# A minibinder against an Enterococcus iron-sulfur cluster biosynthesis protein

The starting design was a 91-residue minibinder that laid a helix and the adjoining sheet against an Enterococcus iron-sulfur cluster biosynthesis family protein, possibly a single domain of it.

Target: MRILLDEAAKAKLLSYLGSDKVLLLTFEDGVGPYSQHAMIHMQTQFSINIISSKMEKNDYNEKIPSEIGDFWIKGYSKEELQEELRIKFNPRLSTFSLSGEGGMIDDNLGLIDFTKN

Starting binder: GKRLRLEIEIRERNGERFDEVLLSGVFIVKDEEDANRAAFAMLRELRKLTGVRRFRKIGERREETPNGERETGYYRSEDNTVEIIATAEEV

Predicted starting complex, target first:
């Protein structure tokens, strides 16, 4: 599996990265410390998260390489993903999208920086 | 903590109505995480059967019960061919 980034997405994400930062691609199923909690999640959603290397990452046990570094995922969430992934950023709308070889996966992909307390 | 009873029913459009049951299940699970794991396992099976991948939440209902709380979510596939009703209730 790999993630390809358009130039706008690359520029945007690099502005959040640093020596002590880890990228996550989080499936928003209510599982784990970085997913929105509710009793039921059946809407297909992802988010991009920034965490520090010392923050909990127990459920994020697999990684997907990209040109800006690895995106860590909850391993079971790869069933919702594809082999060649593309993340694009629309600067006018300030939104990301996630697609694969089979089409759009999430057209309103958010970015959450958990290192900002 | 309280266990959850999760009930999921997935129906396919038949004409003007969603009355063809494709999948259904009832689960007793330990917490919200296990409920969501079970729910997404059913979505993976649905994808194998139909190829449908994306769902939007179209409605919800929350109720108080003697044992805690009950949440019902209503979801429709992006192509409007499949509808999901999912209920989780503290037990």
């Amino acid at each position: 599996m790999r993630i390809l980034l358009d130039e706008a997405a690359k520029a945007k994400l690099l502005s959040y990265l640093g020596s002590d930062k880890v990228l996550l691609l989080t499936f928003e199923d209510g599982v784990g410390p970085y997913s929105q909690h509710a009793m039921i999640h059946m809407q297909t959603q992802f988010s991009i998260n920034i965490i520090s290397s010392k923050m909990e990452k127990n459920d994020y046990n697999e990684k997907i390489p990209s040109e800006i570094g690895d995106f860590w995922i909850k391993g079971y969430s790869k069933e919702e993903l594809q082999e060649e992934l593309r993340i694009k950023f629309n600067p006018r709308l300030s939104t990301f999208s996630l697609s694969g070889e089979g089409g759009m996966i999430d057209d309103n992909l958010g970015l959450i920086d958990f290192t900002k307390n | 903590g309280k266990r959850l009873r999760l009930e999921i029913e997935i129906r396919e459009r038949n004409g003007e109505r969603f009355d063809e049951v494709l999948l259904s299940g009832v689960f007793i699970v330990k917490d919200e995480e296990d409920a969501n794991r079970a729910a997404f396992a059913m979505l993976r099976e649905l994808r194998k059967l139909t190829g449908v991948r994306r769902f939007r939440k179209i409605g919800e209902r929350r109720e108080e019960t003697p044992n805690g709380e009950r949440e019902t979510g209503y979801y429709r596939s992006e192509d409007n061919t499949v509808e999901i009703i999912a209920t989780a209730e503290e037990v």

All structures and outcomes here were computed, and none was measured experimentally.

Helix and sheet together enclosed the target loop from Met39 to Thr44. The binder's helix also reached target Phe27 and the Asp29 to Gly32 stretch near one end, and target Glu79 and Glu80 near the other. Each round altered the running best, initially the starting design.

## The sheet and the Met39 to Thr44 loop

Round 1 tried R54M/E71W, and predicted binding was far weaker. Binder Arg54 had rested against target Ile105, and binder Glu71 against target Met39. Both new side chains could in principle offer nonpolar contact, but the variant had no reliable placement, so neither change could be singled out.

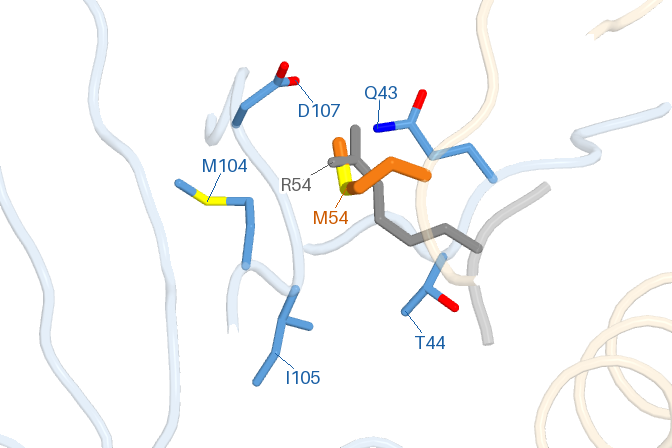
R54M near target Thr44, Met104 and Ile105, with the old side chain gray, the new one orange and target residues blue. Throughout, dashed lines are the polar contacts of just the one model drawn; only those that persist from model to model count as bonds in the text.

With F55Y/K57H in round 2, the modelled interaction became much weaker. Binder Phe55 and Lys57 had hydrogen-bonded through their backbones to target Thr44 and Gln43, respectively. Such bonds need no particular side chain, so the new ones may have disturbed the strand's seating, though the complex was too uncertain to tell.

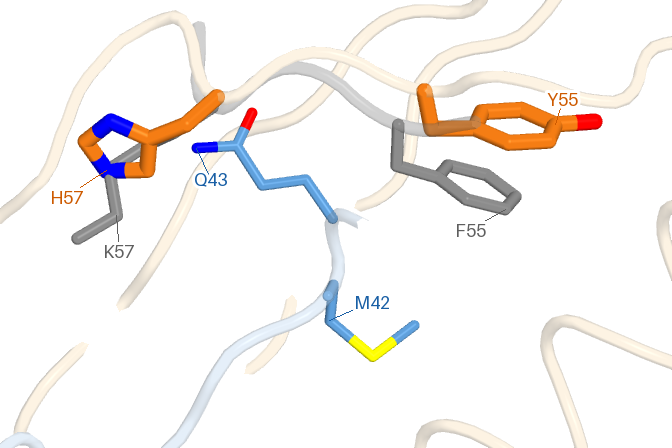
F55Y/K57H beside target Met42 and Gln43.

Round 3, E32D/F55W, also left predicted binding far weaker. It shortened binder Glu32, which had lain against target Ala38 and Met39, and enlarged the ring at position 55. No dependable arrangement emerged. Together with round 2, this hinted at little room for anything larger than phenylalanine there.

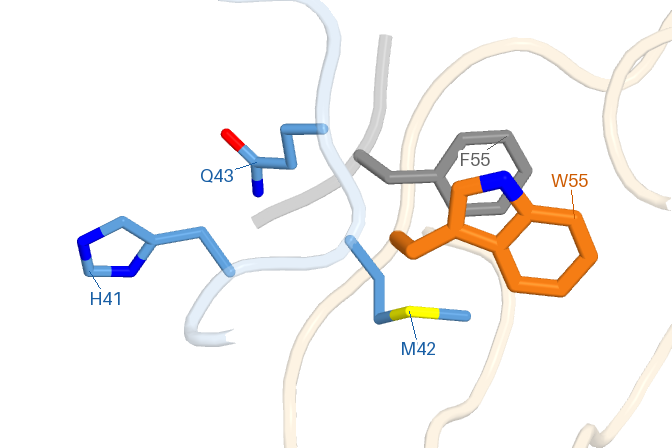
F55W beside target His41, Met42 and Gln43.

L4A/E69K, in round 4, greatly weakened the modelled interaction. Binder Leu4 had only grazed target Met39, while binder Glu69 had leaned on it. Trimming the leucine might have loosened the binder's core, and lysine reversed a charge, but without a credible docked structure the cause stayed open.

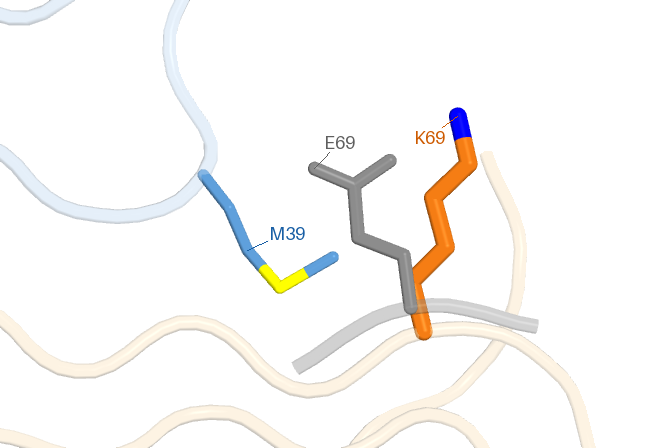
E69K next to target Met39.

## The helix face and strand 3

Round 5 brought N36S/F40T, and predicted binding was about the same. Binder Asn36 had hydrogen-bonded to the backbones of target Asp29 and His41, whereas serine merely touched Asp29. Binder Phe40 had covered target Phe27, Asp29, His41 and Met42, and threonine held no consistent contact. A new hydrogen bond from binder Glu32 to target His37 hardly explained why these losses cost so little. The starting design stayed in place.

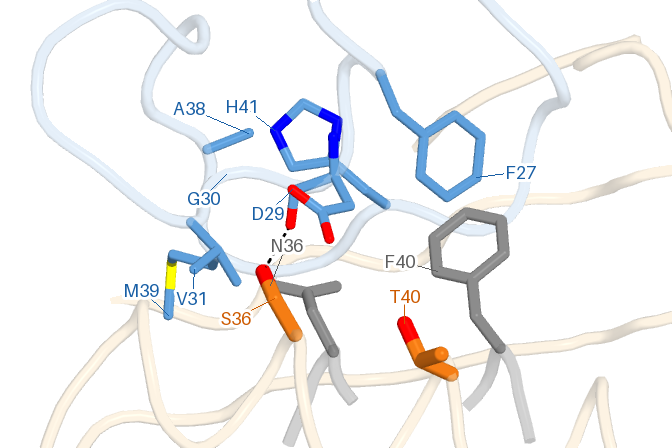
N36S/F40T facing target Phe27, Asp29, Met39 and His41.

The modelled interaction got weaker with R53L/E71L in round 6. Binder Arg53 had bonded through its backbone to target Thr44, and leucine removed its positive charge near the target's acidic helix. Binder Glu71, beside target Met39, lost its charge too. Either might have mattered, since the variant's position was unresolved.

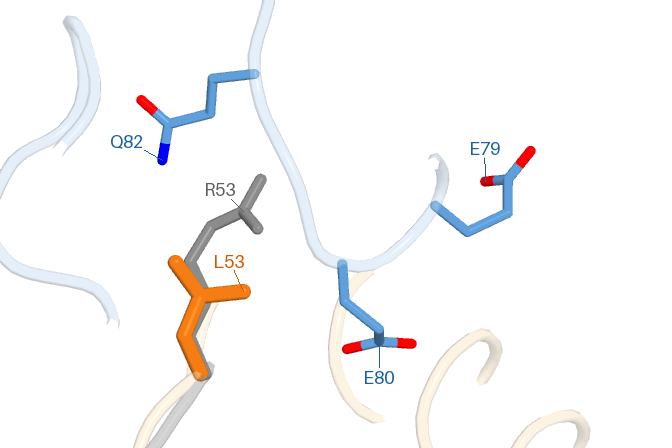
R53L, with the variant laid onto the earlier design's pose, near target Glu79, Glu80 and Gln82.

In round 7, E33D/K57L made predicted binding weaker. Binder Glu33 had lain along target Val31 and hydrogen-bonded to the Gly32 backbone. Aspartate, one carbon shorter, may have lacked the reach, but binder Lys57 by target Gln43 was replaced as well, and no trustworthy complex was obtained.

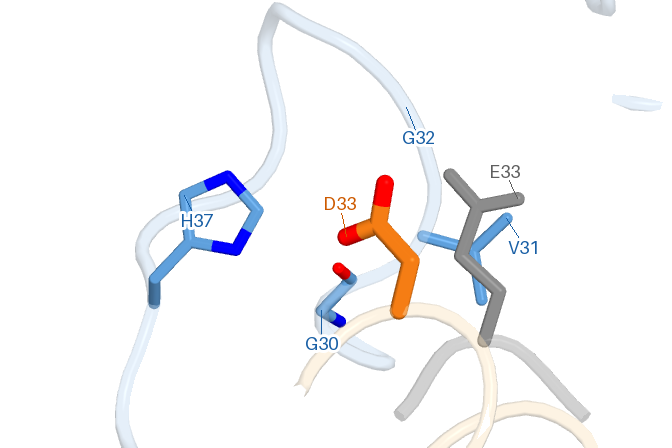
E33D near target Gly30, Val31, Gly32 and His37.

Round 8 tried F40W/I84A, and predicted binding was stronger. Binder Trp40 kept the contacts with target Phe27, Asp29 and Met42, reached Gln43, and hydrogen-bonded to the His41 backbone. Tryptophan offers a broad ring with an NH donor that phenylalanine lacks, which plausibly suited this mix of nonpolar surface and exposed backbone. Binder Ala84 gave up most of isoleucine's contact with target Met42. The pair became the running best.

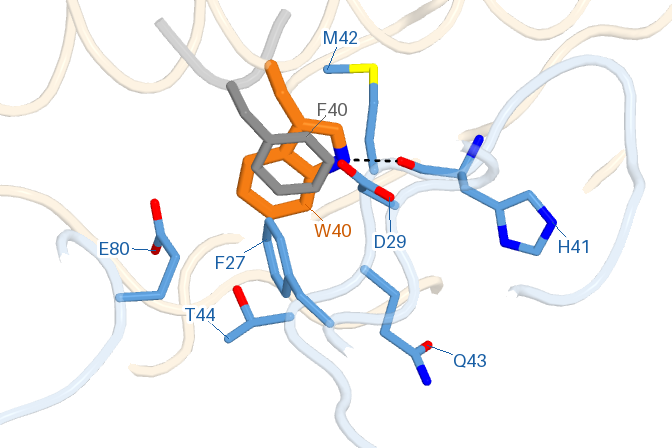
F40W among target Phe27, Asp29, His41, Met42 and Gln43.

The modelled interaction grew stronger with F55N/A84I in round 9, and both changes were carried forward. Binder Ile84 restored the contact with target Met42, as expected of a larger nonpolar side chain beside methionine. Binder Asn55 kept the backbone hydrogen bonds to target Thr44, so that pairing did not require a ring. Either change could have supplied the gain.

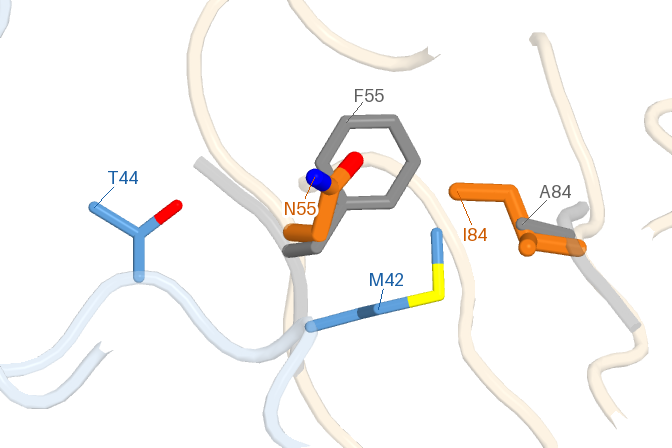
F55N/A84I beside target Met42 and Thr44.

## Around Ile40 and Met42

Round 10, E33A/A88I, gave weaker predicted binding. Binder Ala33 lost the hydrogen bond to target Gly32 and scarcely reached Val31. Binder Ile88 met the same target residues as alanine had, Met39 and Ile40, while neighbouring binder Ala86 lost its contact with Ile40. The lost bond and crowding on the sheet were both possible causes.

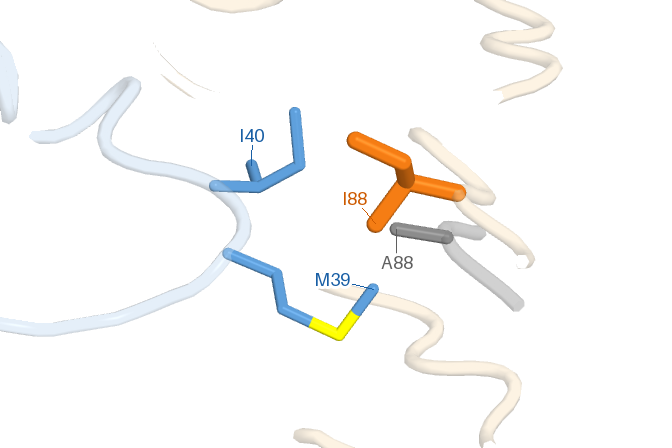
A88I against target Met39 and Ile40.

With I8L/V91I in round 11, predicted binding became far stronger, and this variant took over as the running best. The direct contacts did not explain it: binder Leu8 touched target Met42 less than isoleucine had, and position 91 made no lasting target contact with either side chain. Elsewhere, binder Asn36 gained a hydrogen bond to the target Met39 backbone, and binder Arg44 settled against target Tyr76 and Glu79, although a few other contacts were lost. A subtle reseating of the helix was one possibility.

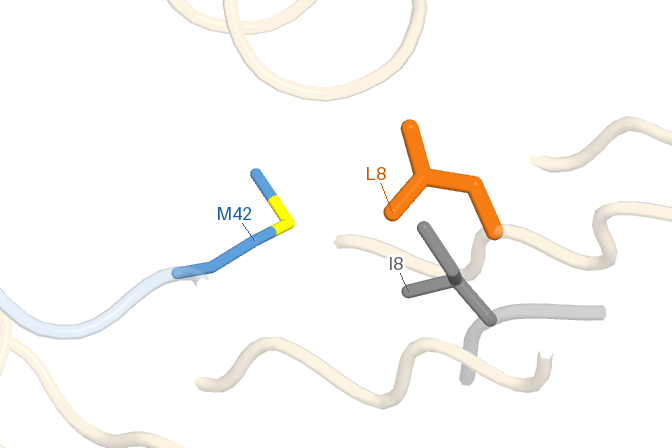
I8L beside target Met42.

W40F/E83R made the modelled interaction much weaker in round 12. Back at phenylalanine, binder position 40 retained only target Phe27, losing Asp29, Met42, Gln43 and the His41 hydrogen bond. Binder Asn36 and Arg44 also lost contacts, and new salt bridges to target Glu79 and Asp107 did not compensate. Position 83 made no sustained target contact before or after, so losing tryptophan was the likelier cause, though an indirect effect of the charge reversal remained possible.

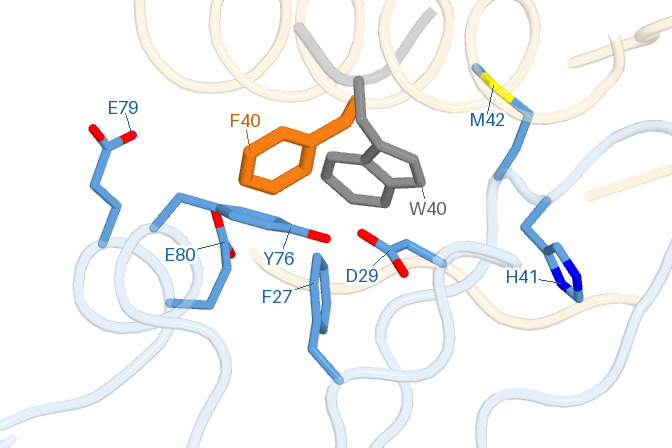
W40F among target Phe27, Asp29, His41 and Met42.

## The Gly32 loop and the sheet's rim

Round 13 tested E33W/E89K, and predicted binding was far weaker. Binder Trp33 lay against target Gly32 and Pro33, giving up glutamate's contact with Val31 and its backbone hydrogen bond. A bulky ring seemed a poor substitute for a flexible acceptor. Binder position 89 only brushed target Met39 with either charge, though its reversal could have contributed.

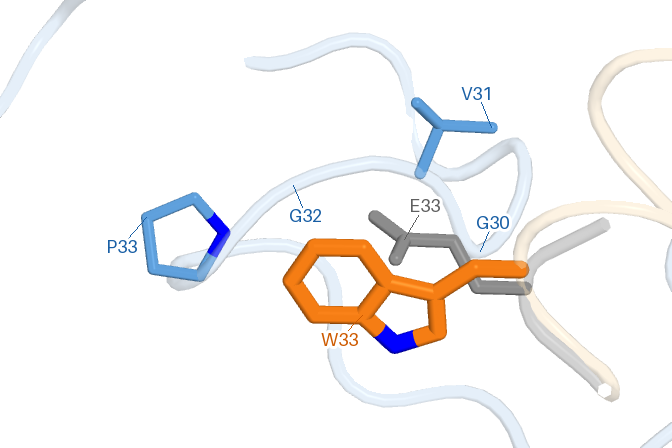
E33W by target Gly30, Val31, Gly32 and Pro33.

The modelled interaction was weaker after E33M/N55T in round 14. Binder Met33 touched target Val31 and Gly32, but without the hydrogen bond. Binder Thr55 kept the bond to the target Met42 backbone that Asn55 made in the running best, and added bonds to Thr44. Meanwhile binder Arg47, Val52 and Arg54 lost contacts with target Glu79 or Glu80. Extra hydrogen bonds at one site did not ensure a stronger prediction overall.

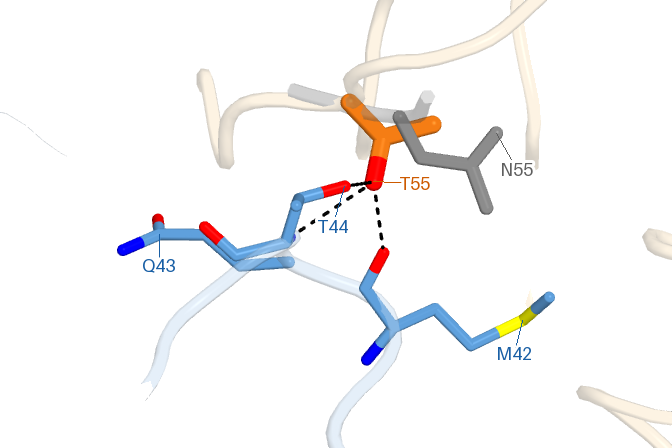
N55T beside target Met42, Gln43 and Thr44.

In round 15, L8F/A88L left predicted binding much weaker. Binder Phe8 made fuller contact with target Met42, and binder Leu88 touched Met39 as alanine had. However, binder Arg44 lost its fit against target Tyr76 and Glu79, despite forming a salt bridge to the latter, and binder Arg47 lost its bridge to Glu79. The added bulk may have shifted the helix.

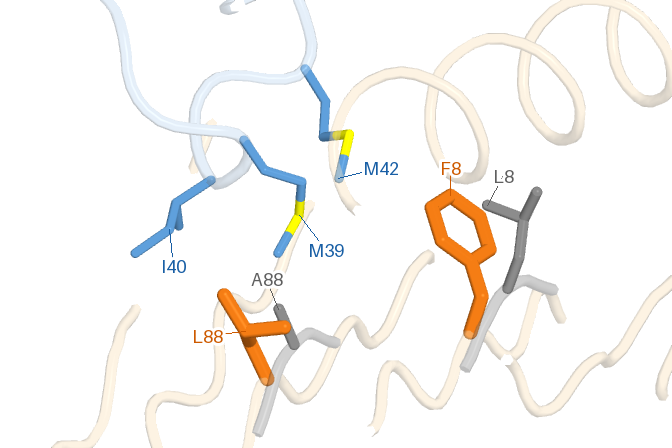
A88L/L8F against target Met39, Ile40 and Met42.

Round 16, E32I/G73T, left the modelled interaction essentially unchanged. Binder Ile32 added target Ile40 to glutamate's contact with Met39, while binder Thr73 only skimmed both. Binder Trp40 lost touch with target Gln43, and binder Ala88 with Met39, so gains and losses perhaps cancelled. Neither change was kept.

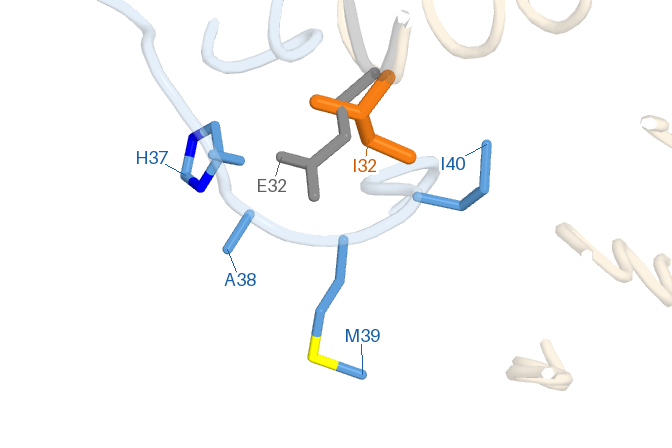
E32I near target His37, Ala38, Met39 and Ile40.

## What the target wants

The best design came from round 11 and differed from the start by I8L/F40W/F55N/V91I. Its predicted binding was far stronger, and its interface was modelled with confidence.

Final binder: GKRLRLELEIRERNGERFDEVLLSGVFIVKDEEDANRAAWAMLRELRKLTGVRRNRKIGERREETPNGERETGYYRSEDNTVEIIATAEEI

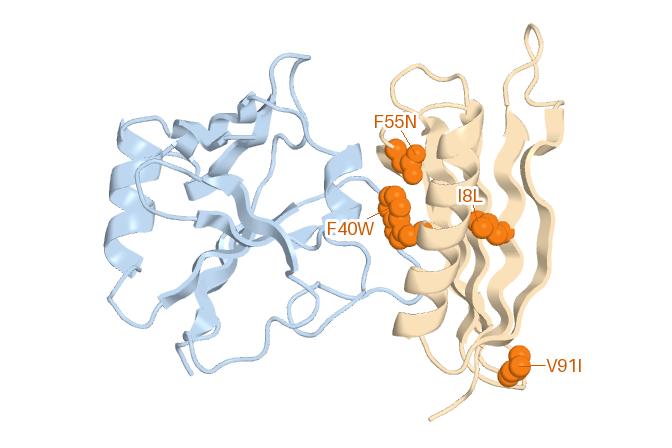
The final complex, with the target pale blue, the binder pale orange and side chains that differ from the start as orange spheres.

Because changes came in pairs, preferences at single positions remain inferences. The predictions favor a nonpolar cradle for target Met42, formed by binder Ala39, Trp40, Leu43, Tyr75 and Ile84, with tryptophan also bonding to the target His41 backbone. Leucine at binder position 8, alongside Ile91, fared better than the fuller Met42 contact of isoleucine or phenylalanine.

Around that cradle, they favor polar partners for exposed target backbone: binder Glu33 for Gly32, Asn36 for Met39 and His41, and Asn55 for Met42 and Thr44. Binder Arg44 and Arg47 suit the target helix bearing Tyr76, Glu79 and Glu80.

The predictions argue against replacing Glu33, since every variant that did so was weaker, and against tyrosine or tryptophan at binder position 55, larger side chains at 88, or giving up Trp40. More contact with target Met39, Ile40 or Met42 was not in itself enough to strengthen predicted binding.